The target was a CsbD-like domain-containing protein from Pirellulaceae: MNWKQVKRQWPAVQNGIKRTWGKIDEMDLKMIHGERESFIRILAQRYHYTEAVAETKVDQFVACLQPDNESHQLPSWVSQRLQRCWDHVHFTSRR

The starting binder was a nanobody (VHH), numbered here sequentially along its chain: DVQLQASGGGSVQAGGSLRLSCVASQNIYSFFTIGWYRQVPGSQRERVALIFKGKGFYAGSVEGRFTISRDNAKNSIYLQMNNLKPEDSAVYYCRADSSRGYWGQGTQVTVSS

This is the structural model for those sequences.
Amino acid sequence: MNWKQVKRQWPAVQNGIKRTWGKIDEMDLKMIHGERESFIRILAQRYHYTEAVAETKVDQFVACLQPDNESHQLPSWVSQRLQRCWDHVHFTSRR
Amino acid sequence: DVQLQASGGGSVQAGGSLRLSCVASQNIYSFFTIGWYRQVPGSQRERVALIFKGKGFYAGSVEGRFTISRDNAKNSIYLQMNNLKPEDSAVYYCRADSSRGYWGQGTQVTVSS
């Protein structure tokens, strides 16, 4: 998605955020309100990321999203591609 | 180092009103967020109301009843609490966030039936 699409489809994007970052609550989502800079700053605050790290994670998360209007029905291979995209974004120390 | 001084707590009957004040030792204009949290015994502090990018944001349980505001000239924020309910009884804390967070002292609010 681009950021105009994120704002337009904000309710659906919020579900993705909650699944990705469990520390992000409903008040945080209201403050973000589909705005890139707000998302970066709030994510950095809640997870103690630098702004540079948060920016990378936010932009990769949005790049992995599929717009509802452009992808009314997704093929199964698109779902697998989204999973690999998410695995890349979510790389953390899992030791 | 930022010091925050909260005041305005007290006892009121249900349906009543209180106004909390928090005075900062320095300019509050540059904080990322500033606002109010509350804590009931046996629970963690929960967010009640915050100012972010000049707008007020509220917990669902207080929306429509509480109003947060600020006065930058006085380095102060306020929480106007209307139509108070017994479940609003808690210790209320102000908090300011920048590169780090700062807590004020708590002020007790007690709402009786």
């Amino acid at each position: 998605m681009n950021w105009k699409q994120v704002k337009r489809q904000w309710p659906a994007v919020q579900n993705g955020i909650k699944r990705t970052w469990g520390k992000i609550d409903e008040m945080d989502l209201k403050m973000i309100h589909g705005e890139r800079e707000s998302f970066i700053r709030i994510l950095a605050q809640r997870y103690h990321y630098t702004e540079a790290v948060a920016e990378t994670k936010v932009d990769q998360f949005v790049a992995c999203l599929q717009p509802d209007n452009e992808s009314h029905q997704l093929p199964s291979w698109v779902s697998q591609r989204l999973q690999r995209c998410w695995d890349h974004v979510h790389f953390t120390s899992r030791r | 180092d930022v010091q925050l001084q909260a005041s305005g707590g007290g006892s009121v009957q249900a349906g009543g009103s209180l106004r909390l004040s928090c005075v900062a030792s320095q300019n509050i204009y540059s904080f990322f967020t500033i606002g109010w949290y509350r804590q009931v015994p046996g629970s963690q502090r929960e967010r009640v109301a915050l100012i972010f990018k000049g707008k007020g944001f509220y917990a669902g349980s207080v929306e429509g009843r509480f109003t947060i505001s600020r006065d930058n000239a006085k380095n102060s924020i306020y929480l106007q609490m209307n139509n108070l309910k017994p479940e609003d009884s808690a210790v209320y804390y102000c908090r300011a966030d920048s590169s780090r967070g700062y807590w004020g002292q708590g002020t007790q609010v007690t709402v009786s039936s």

The site was a mostly helical surface of the target, where nonpolar Met27, Met31 and Ile42 lay among polar and charged neighbors. From the binder's CDR2, Leu50 rested on Met27 and Met31, Phe52 on Met31, Ser38 and Ile42, and Phe57 on Lys30 and Met31, while Lys53 hydrogen-bonded to Ser38. Phe32 of CDR1 lay against the target's Arg41, Ile42 and Gln45. In the binder's framework, Glu63 formed a salt bridge with Lys30, and Arg47 paired with Asp25 and Asp28, though it sat near the like-charged Arg46.

All structures and outcomes here were computed rather than measured. Each round altered the best design so far, called the template, and was compared with it.

In the first round, incorporating K53L and F57P was predicted to reduce affinity sharply. No reliable binding pose emerged. Leucine could not make the hydrogen bond that Lys53 had made to the target's Ser38, and proline replaced the ring lying on Lys30 and Met31 with a small, backbone-constraining residue. Either loss could have been responsible.

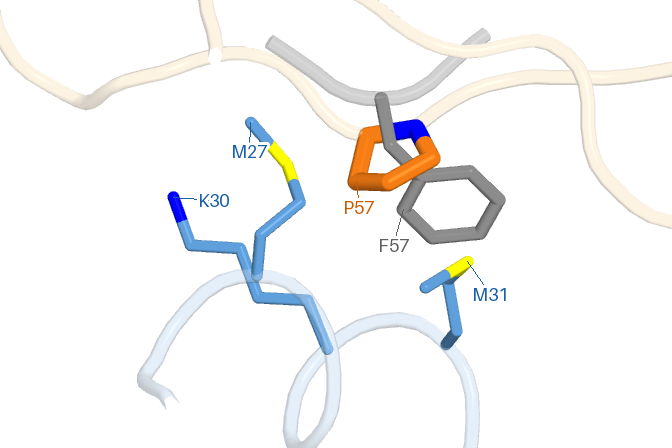
F57P beside the target's Met27, Lys30 and Met31, with the old side chain in gray, the new one in orange and target residues in blue. Only one of the repeated predictions is pictured each time, with dashes for its possible hydrogen bonds; the discussion ignores those that don't recur across predictions.

The binder with L50Y and A59S, both in CDR2, was expected to bind much less avidly than the template. Its placement on the target was uncertain. Ala59 had only grazed the target's Met27, whereas Leu50 had sat against both methionines, so a bulky tyrosine may have crowded that spot.

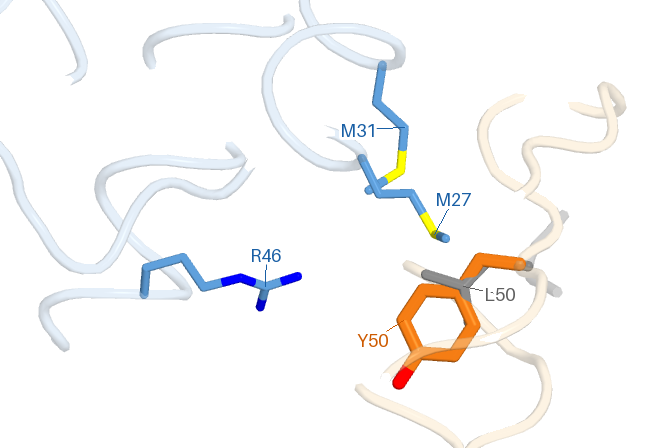
L50Y with the target's Met27, Met31 and Arg46.

The binder was next altered by F52V and F57Y, and its modelled grip loosened greatly. Tyr57 kept the old contacts with the target's Lys30 and Met31, but Val52 reached only Met31, giving up Ser38 and Ile42. Lys53 also lost its bond to Ser38. New contacts from the binder's Thr33 and Asp97 to Gln45 did not compensate, and valine appeared too short to span the patch.

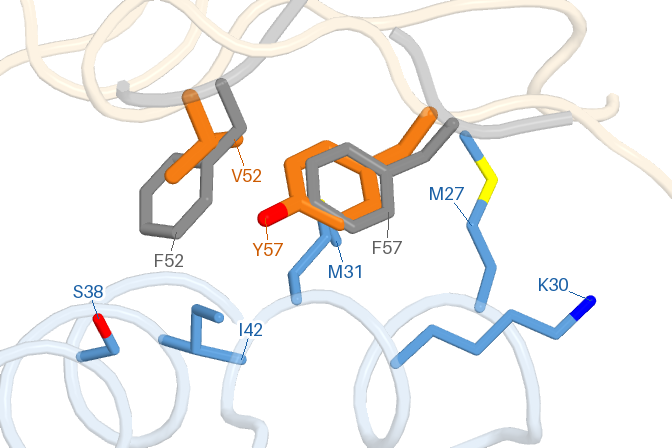
F52V and F57Y with the target's Met27, Lys30, Met31, Ser38 and Ile42.

Introducing F52I and Y58L lowered predicted affinity steeply. The model found no convincing pose. Tyr58, in CDR2, had merely brushed the target's Met27 and Lys30, making position 52 the likelier cause. Isoleucine is hydrophobic, but like valine it lacks the reach and flat face of a ring.

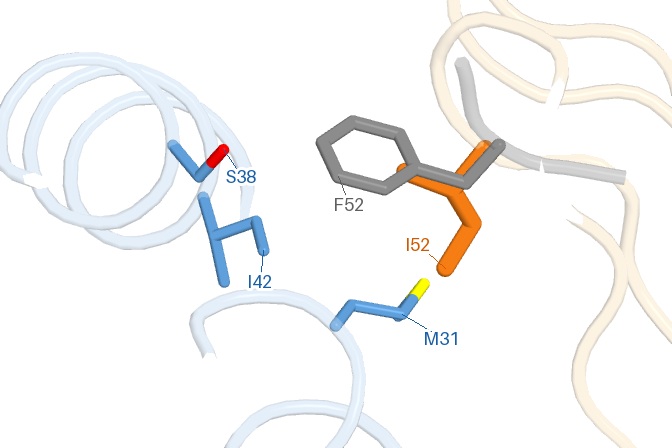
F52I, laid onto the earlier design's pose, with the target's Met31, Ser38 and Ile42.

With F52Y and F57Y, the binder was expected to bind more avidly than the template. Tyr52 kept the packing on the target's Met31, Ser38 and Ile42 and hydrogen-bonded to Ser38, which Lys53 no longer did. Tyr57 added Met27 to its contacts with Lys30 and Met31. Since F57Y had also accompanied F52V, tyrosine was clearly favored over valine at 52, although the gain over the template could not be divided between the two changes. Both were carried forward.

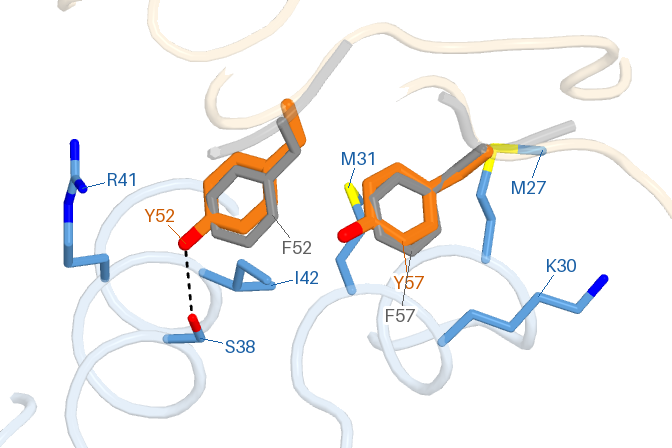
F52Y and F57Y with the target's Met27, Lys30, Met31, Ser38, Arg41 and Ile42.

The following round brought L50Y and Y57W, and the computed grip weakened drastically. No dependable pose remained. Both changes enlarged side chains that already lay against the target's Met27 and Met31. This repeat of the result with Tyr50 suggested limited room there, and left tryptophan's own effect unknown.

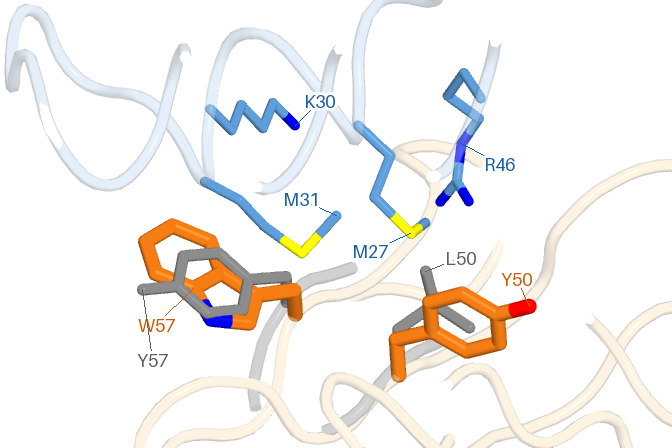
L50Y and Y57W with the target's Met27, Lys30, Met31 and Arg46.

Incorporating Y58L and S98T was predicted to boost affinity. Leu58 kept a backbone hydrogen bond to the target's Lys30 that Tyr58 made in the current template. In CDR3, Ser98 had scarcely reached Gln45, whereas Thr98 formed a backbone hydrogen bond with it. Because these bonds involved the main chain, the side chains may have acted by adjusting how the loops sat. Both changes entered the template, which also supported blaming F52I for the earlier result with Y58L.

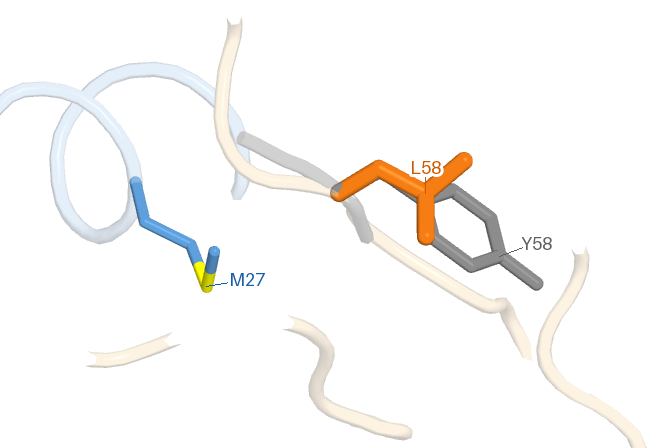
Y58L near the target's Met27.

The binder carrying T33A and T98D was expected to bind less avidly than the template. Ala33, in CDR1, lost threonine's light touch on the target's Met31, while Asp98 kept the backbone bond to Gln45. These small differences did not clearly explain the decline.

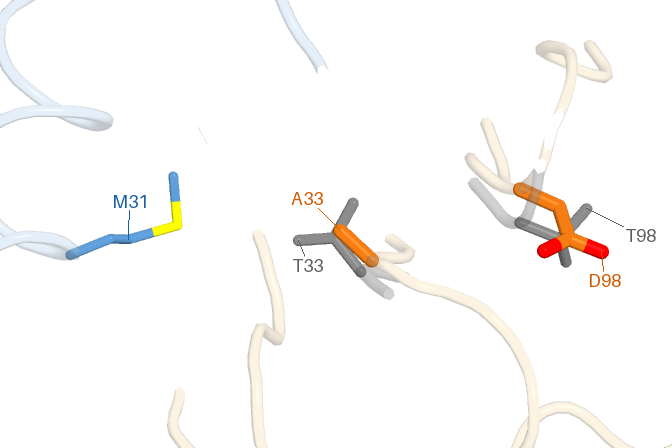
T33A and T98D, with the target's Met31.

CDR1 was then altered by F32Y and T33N, which loosened the modelled grip considerably. Tyr32 stayed on the target's Arg41 but left Ile42 and Gln45, and Asn33 grazed Gln45 instead of Met31. The binder's Lys53 regained its bond to Ser38, but the backbone bonds of Leu58 and Thr98 disappeared. The added hydroxyl may have fitted poorly where the ring had met nonpolar Ile42.

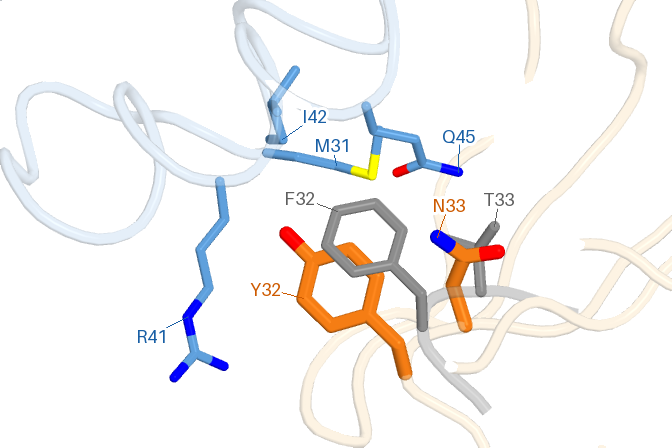
F32Y and T33N with the target's Met31, Arg41, Ile42 and Gln45.

Combining F32Y with T33S cut predicted affinity heavily. Tyr32 again held only the target's Arg41, and Ser33 just reached Gln45. The same backbone bonds were lost, as was Leu50's packing on Met27, although the binder's Asp97 now met Gln45. The recurring pattern pointed to Tyr32, but both variants had also given up Thr33.

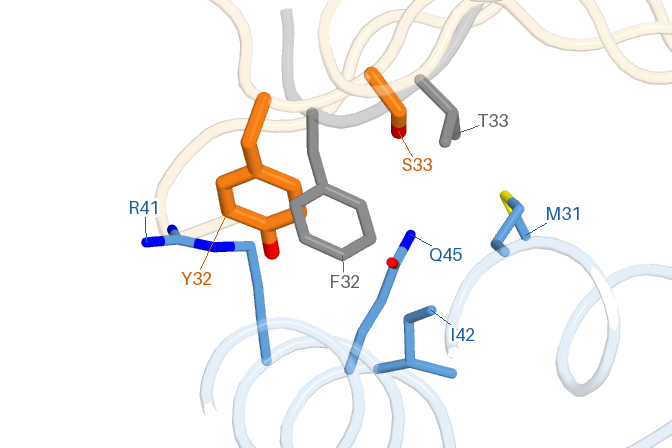
F32Y and T33S with the target's Met31, Arg41, Ile42 and Gln45.

With Y57S and L58F, the binder was expected to bind far less avidly than the template. Ser57 hydrogen-bonded to the backbone of the target's Met27 but no longer covered Met27, Lys30 and Met31, and Phe58 lost the backbone bond to Lys30. The pose shifted, taking Phe32 and Tyr52 off Ile42 and breaking Tyr52's bond to Ser38. New contacts, including a salt bridge from Lys53 to the target's Glu37, were apparently a poor substitute for nonpolar packing.

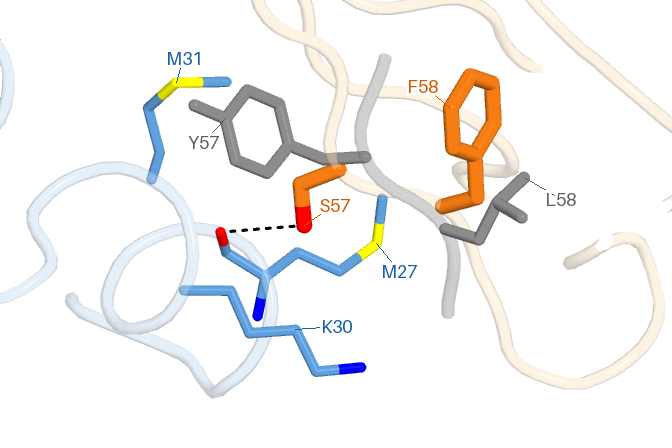
Y57S and L58F with the target's Met27, Lys30 and Met31.

Another round introduced Y52Q and Y57R, and the computed grip slackened severely. The binder could not be placed with confidence. Both rings flanking the target's Met31 had given way to flexible polar side chains, and arginine may also have been repelled by Lys30.

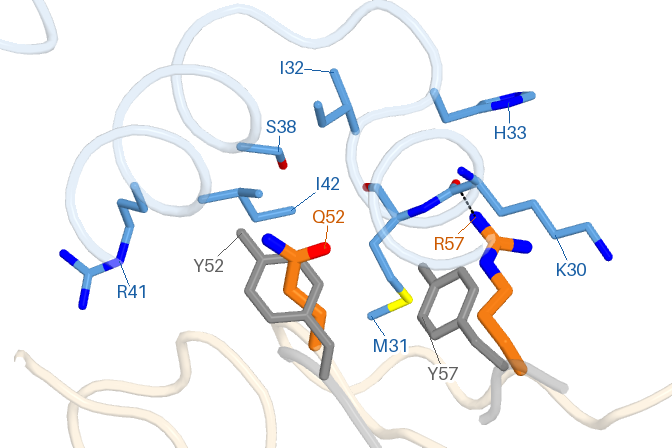
Y52Q and Y57R with target residues including Lys30, Met31, Ser38 and Ile42.

Incorporating Y52F and L58Y, both returns to starting residues, was predicted to reduce affinity. Phe52 retained the packing on the target's Met31, Ser38 and Ile42, and Lys53 took over the hydrogen bond to Ser38. Tyr58 made only glancing contact with Met27 and Lys30, without the backbone bond. The preserved ring at 52 may explain why the drop was smaller than in variants lacking one.

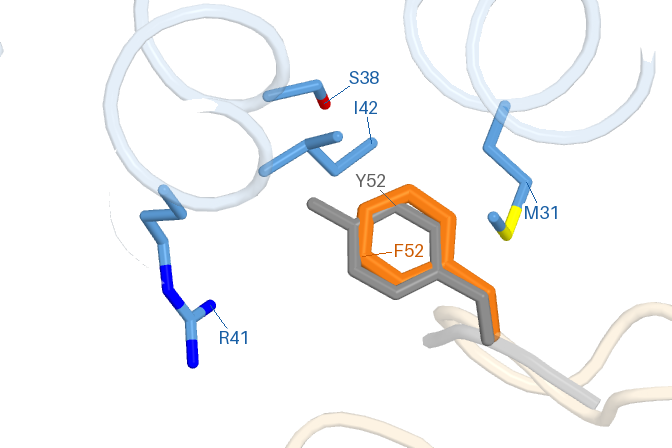
Y52F with the target's Met31, Ser38, Arg41 and Ile42.

The binder with F32L and L50G was expected to bind more avidly than the template. Leu32 kept the contacts with the target's Arg41, Ile42 and Gln45, so a ring was unnecessary there. Gly50 hardly touched the methionines, but the binder's Thr33 now packed on Met31, and Asp97 of CDR3 lay against Gln45 and formed a salt bridge with Arg46. Glu63's salt bridge and Thr98's backbone bond were lost. Removing bulk may have let CDR1 and CDR3 settle closer, though neither change was tested alone. Both were carried forward.

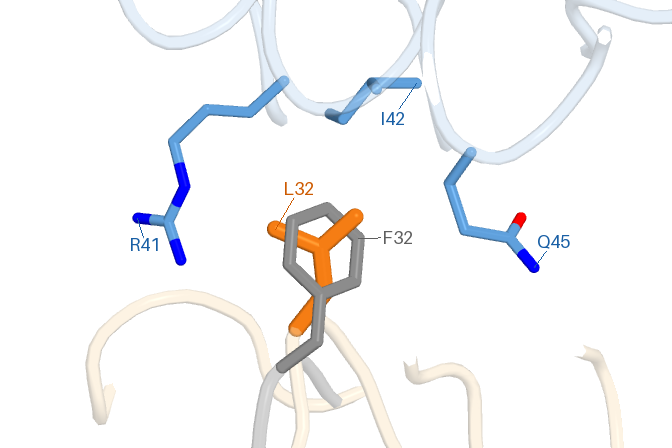
F32L with the target's Arg41, Ile42 and Gln45.

CDR2 was altered by I51Q and Y57D, and the modelled grip became far weaker. No credible pose was found. Ile51 had only skimmed the target's Met31, though it may have supported the loop. Aspartate at 57 put a short, charged group where a ring had covered the methionines, an exchange likely to be costly even beside Lys30.

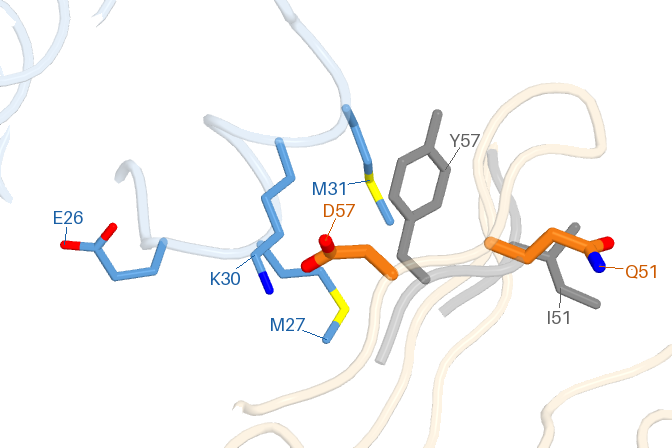
I51Q and Y57D, laid onto the earlier design's pose, with the target's Glu26, Met27, Lys30 and Met31.

Introducing Y52D and S99G brought a large fall in predicted affinity. The binding pose was again unresolved. Ser99, in CDR3, had only fringe contact with the target's Gln45 and His48. The more probable cause was placing a carboxylate against Met31 and Ile42, although glycine could also have made CDR3 more flexible.

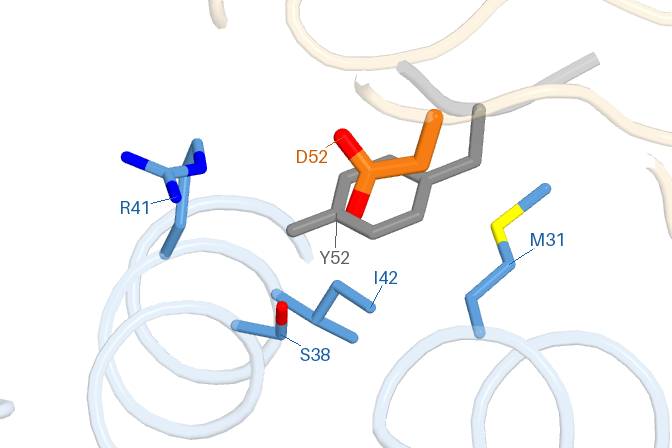
Y52D with the target's Met31, Ser38, Arg41 and Ile42.

With G50A and L58F, the binder was expected to bind less avidly than the template. Ala50 just brushed the target's Met27, and Phe58 kept the backbone bond to Lys30, but Asp97 lost its salt bridge to Arg46. Even a methyl group at 50 may have hindered the closer fit, although Phe58 could have contributed.

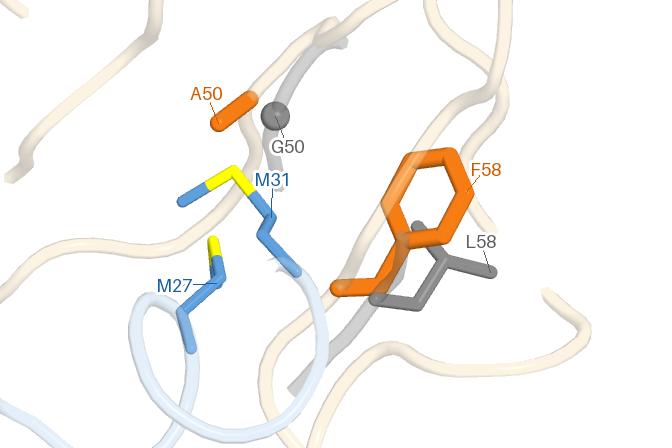
G50A and L58F with the target's Met27 and Met31.

The binder was then altered by G50I and L58F, which loosened its computed grip greatly. Ile50 packed on the target's Met27, yet Leu32 left Ile42, Thr33 left Met31, and Phe58 lacked the backbone bond to Lys30. Asp97 hydrogen-bonded to Gln45 but lost Arg46. This variant differed from the previous one only at 50, so the steeper decline traced to isoleucine, whose bulk probably propped the surfaces apart.

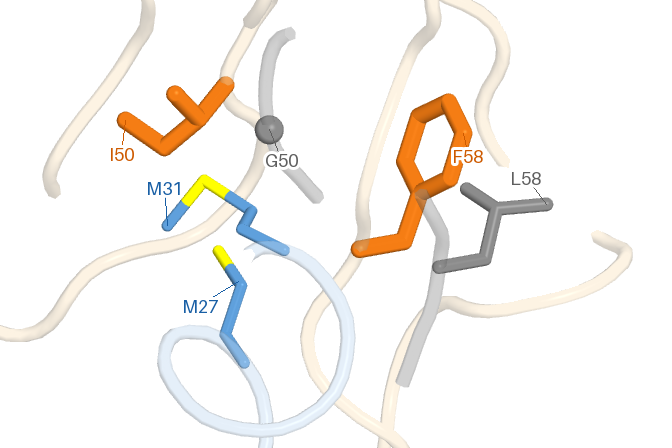
G50I and L58F with the target's Met27 and Met31.

Incorporating Y52F and G101T left predicted affinity about the same, and the template was retained. Phe52 kept its packing but lost the hydrogen bond to the target's Ser38, and Leu58's backbone bond also lapsed. In CDR3, Thr101 hydrogen-bonded to Gln45, which glycine had scarcely touched. Either the hydroxyl at 52 mattered little or the new bond offset the losses.

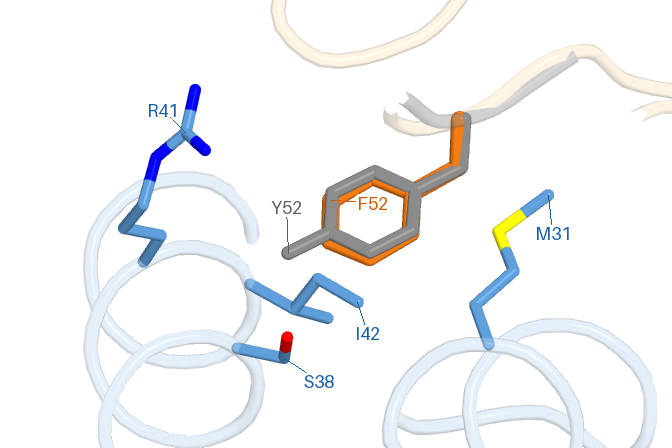
Y52F with the target's Met31, Ser38, Arg41 and Ile42.

The best design overall carried F32L, L50G, F52Y, F57Y, Y58L and S98T. It had a confidently modelled interface and was predicted to bind far better than the starting nanobody.

Its sequence was: DVQLQASGGGSVQAGGSLRLSCVASQNIYSFLTIGWYRQVPGSQRERVAGIYKGKGYLAGSVEGRFTISRDNAKNSIYLQMNNLKPEDSAVYYCRADTSRGYWGQGTQVTVSS

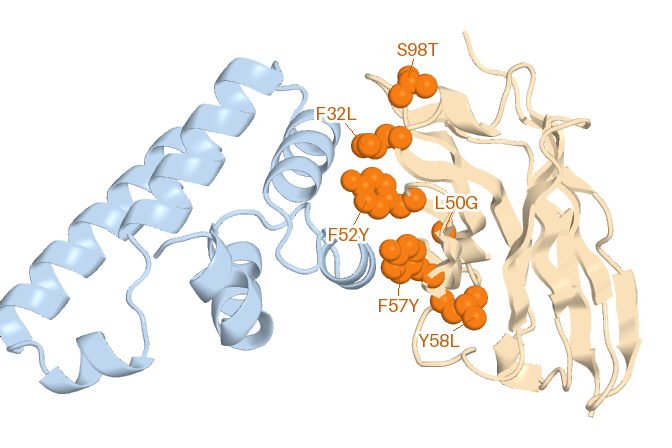
The whole final complex, with the target in pale blue, the binder in pale orange and side chains that differ from the start as orange spheres.

For this target, the predictions favored covering Met27, Met31 and Ile42 with well-fitted nonpolar surfaces. That meant tyrosine or phenylalanine at binder positions 52 and 57, with Tyr52 also able to bond to Ser38, and leucine or phenylalanine at 32, against Arg41, Ile42 and Gln45. Alongside Leu32, position 50 did best as glycine, with Thr33 resting on Met31. Leucine was the preferred residue at 58, beside Lys30. Charged partners completed the interface, with the binder's Arg47 meeting Asp25 and Asp28 and its Asp97 meeting Arg46.

The predictions disfavored variants that replaced the rings at 52 or 57 with aliphatic, small polar or charged residues, put tyrosine or isoleucine at 50, or combined Tyr32 with the loss of Thr33. Because changes came in pairs, most of these preferences remained inferences, but new hydrogen bonds and salt bridges repeatedly failed to make up for lost packing on the target's nonpolar patch.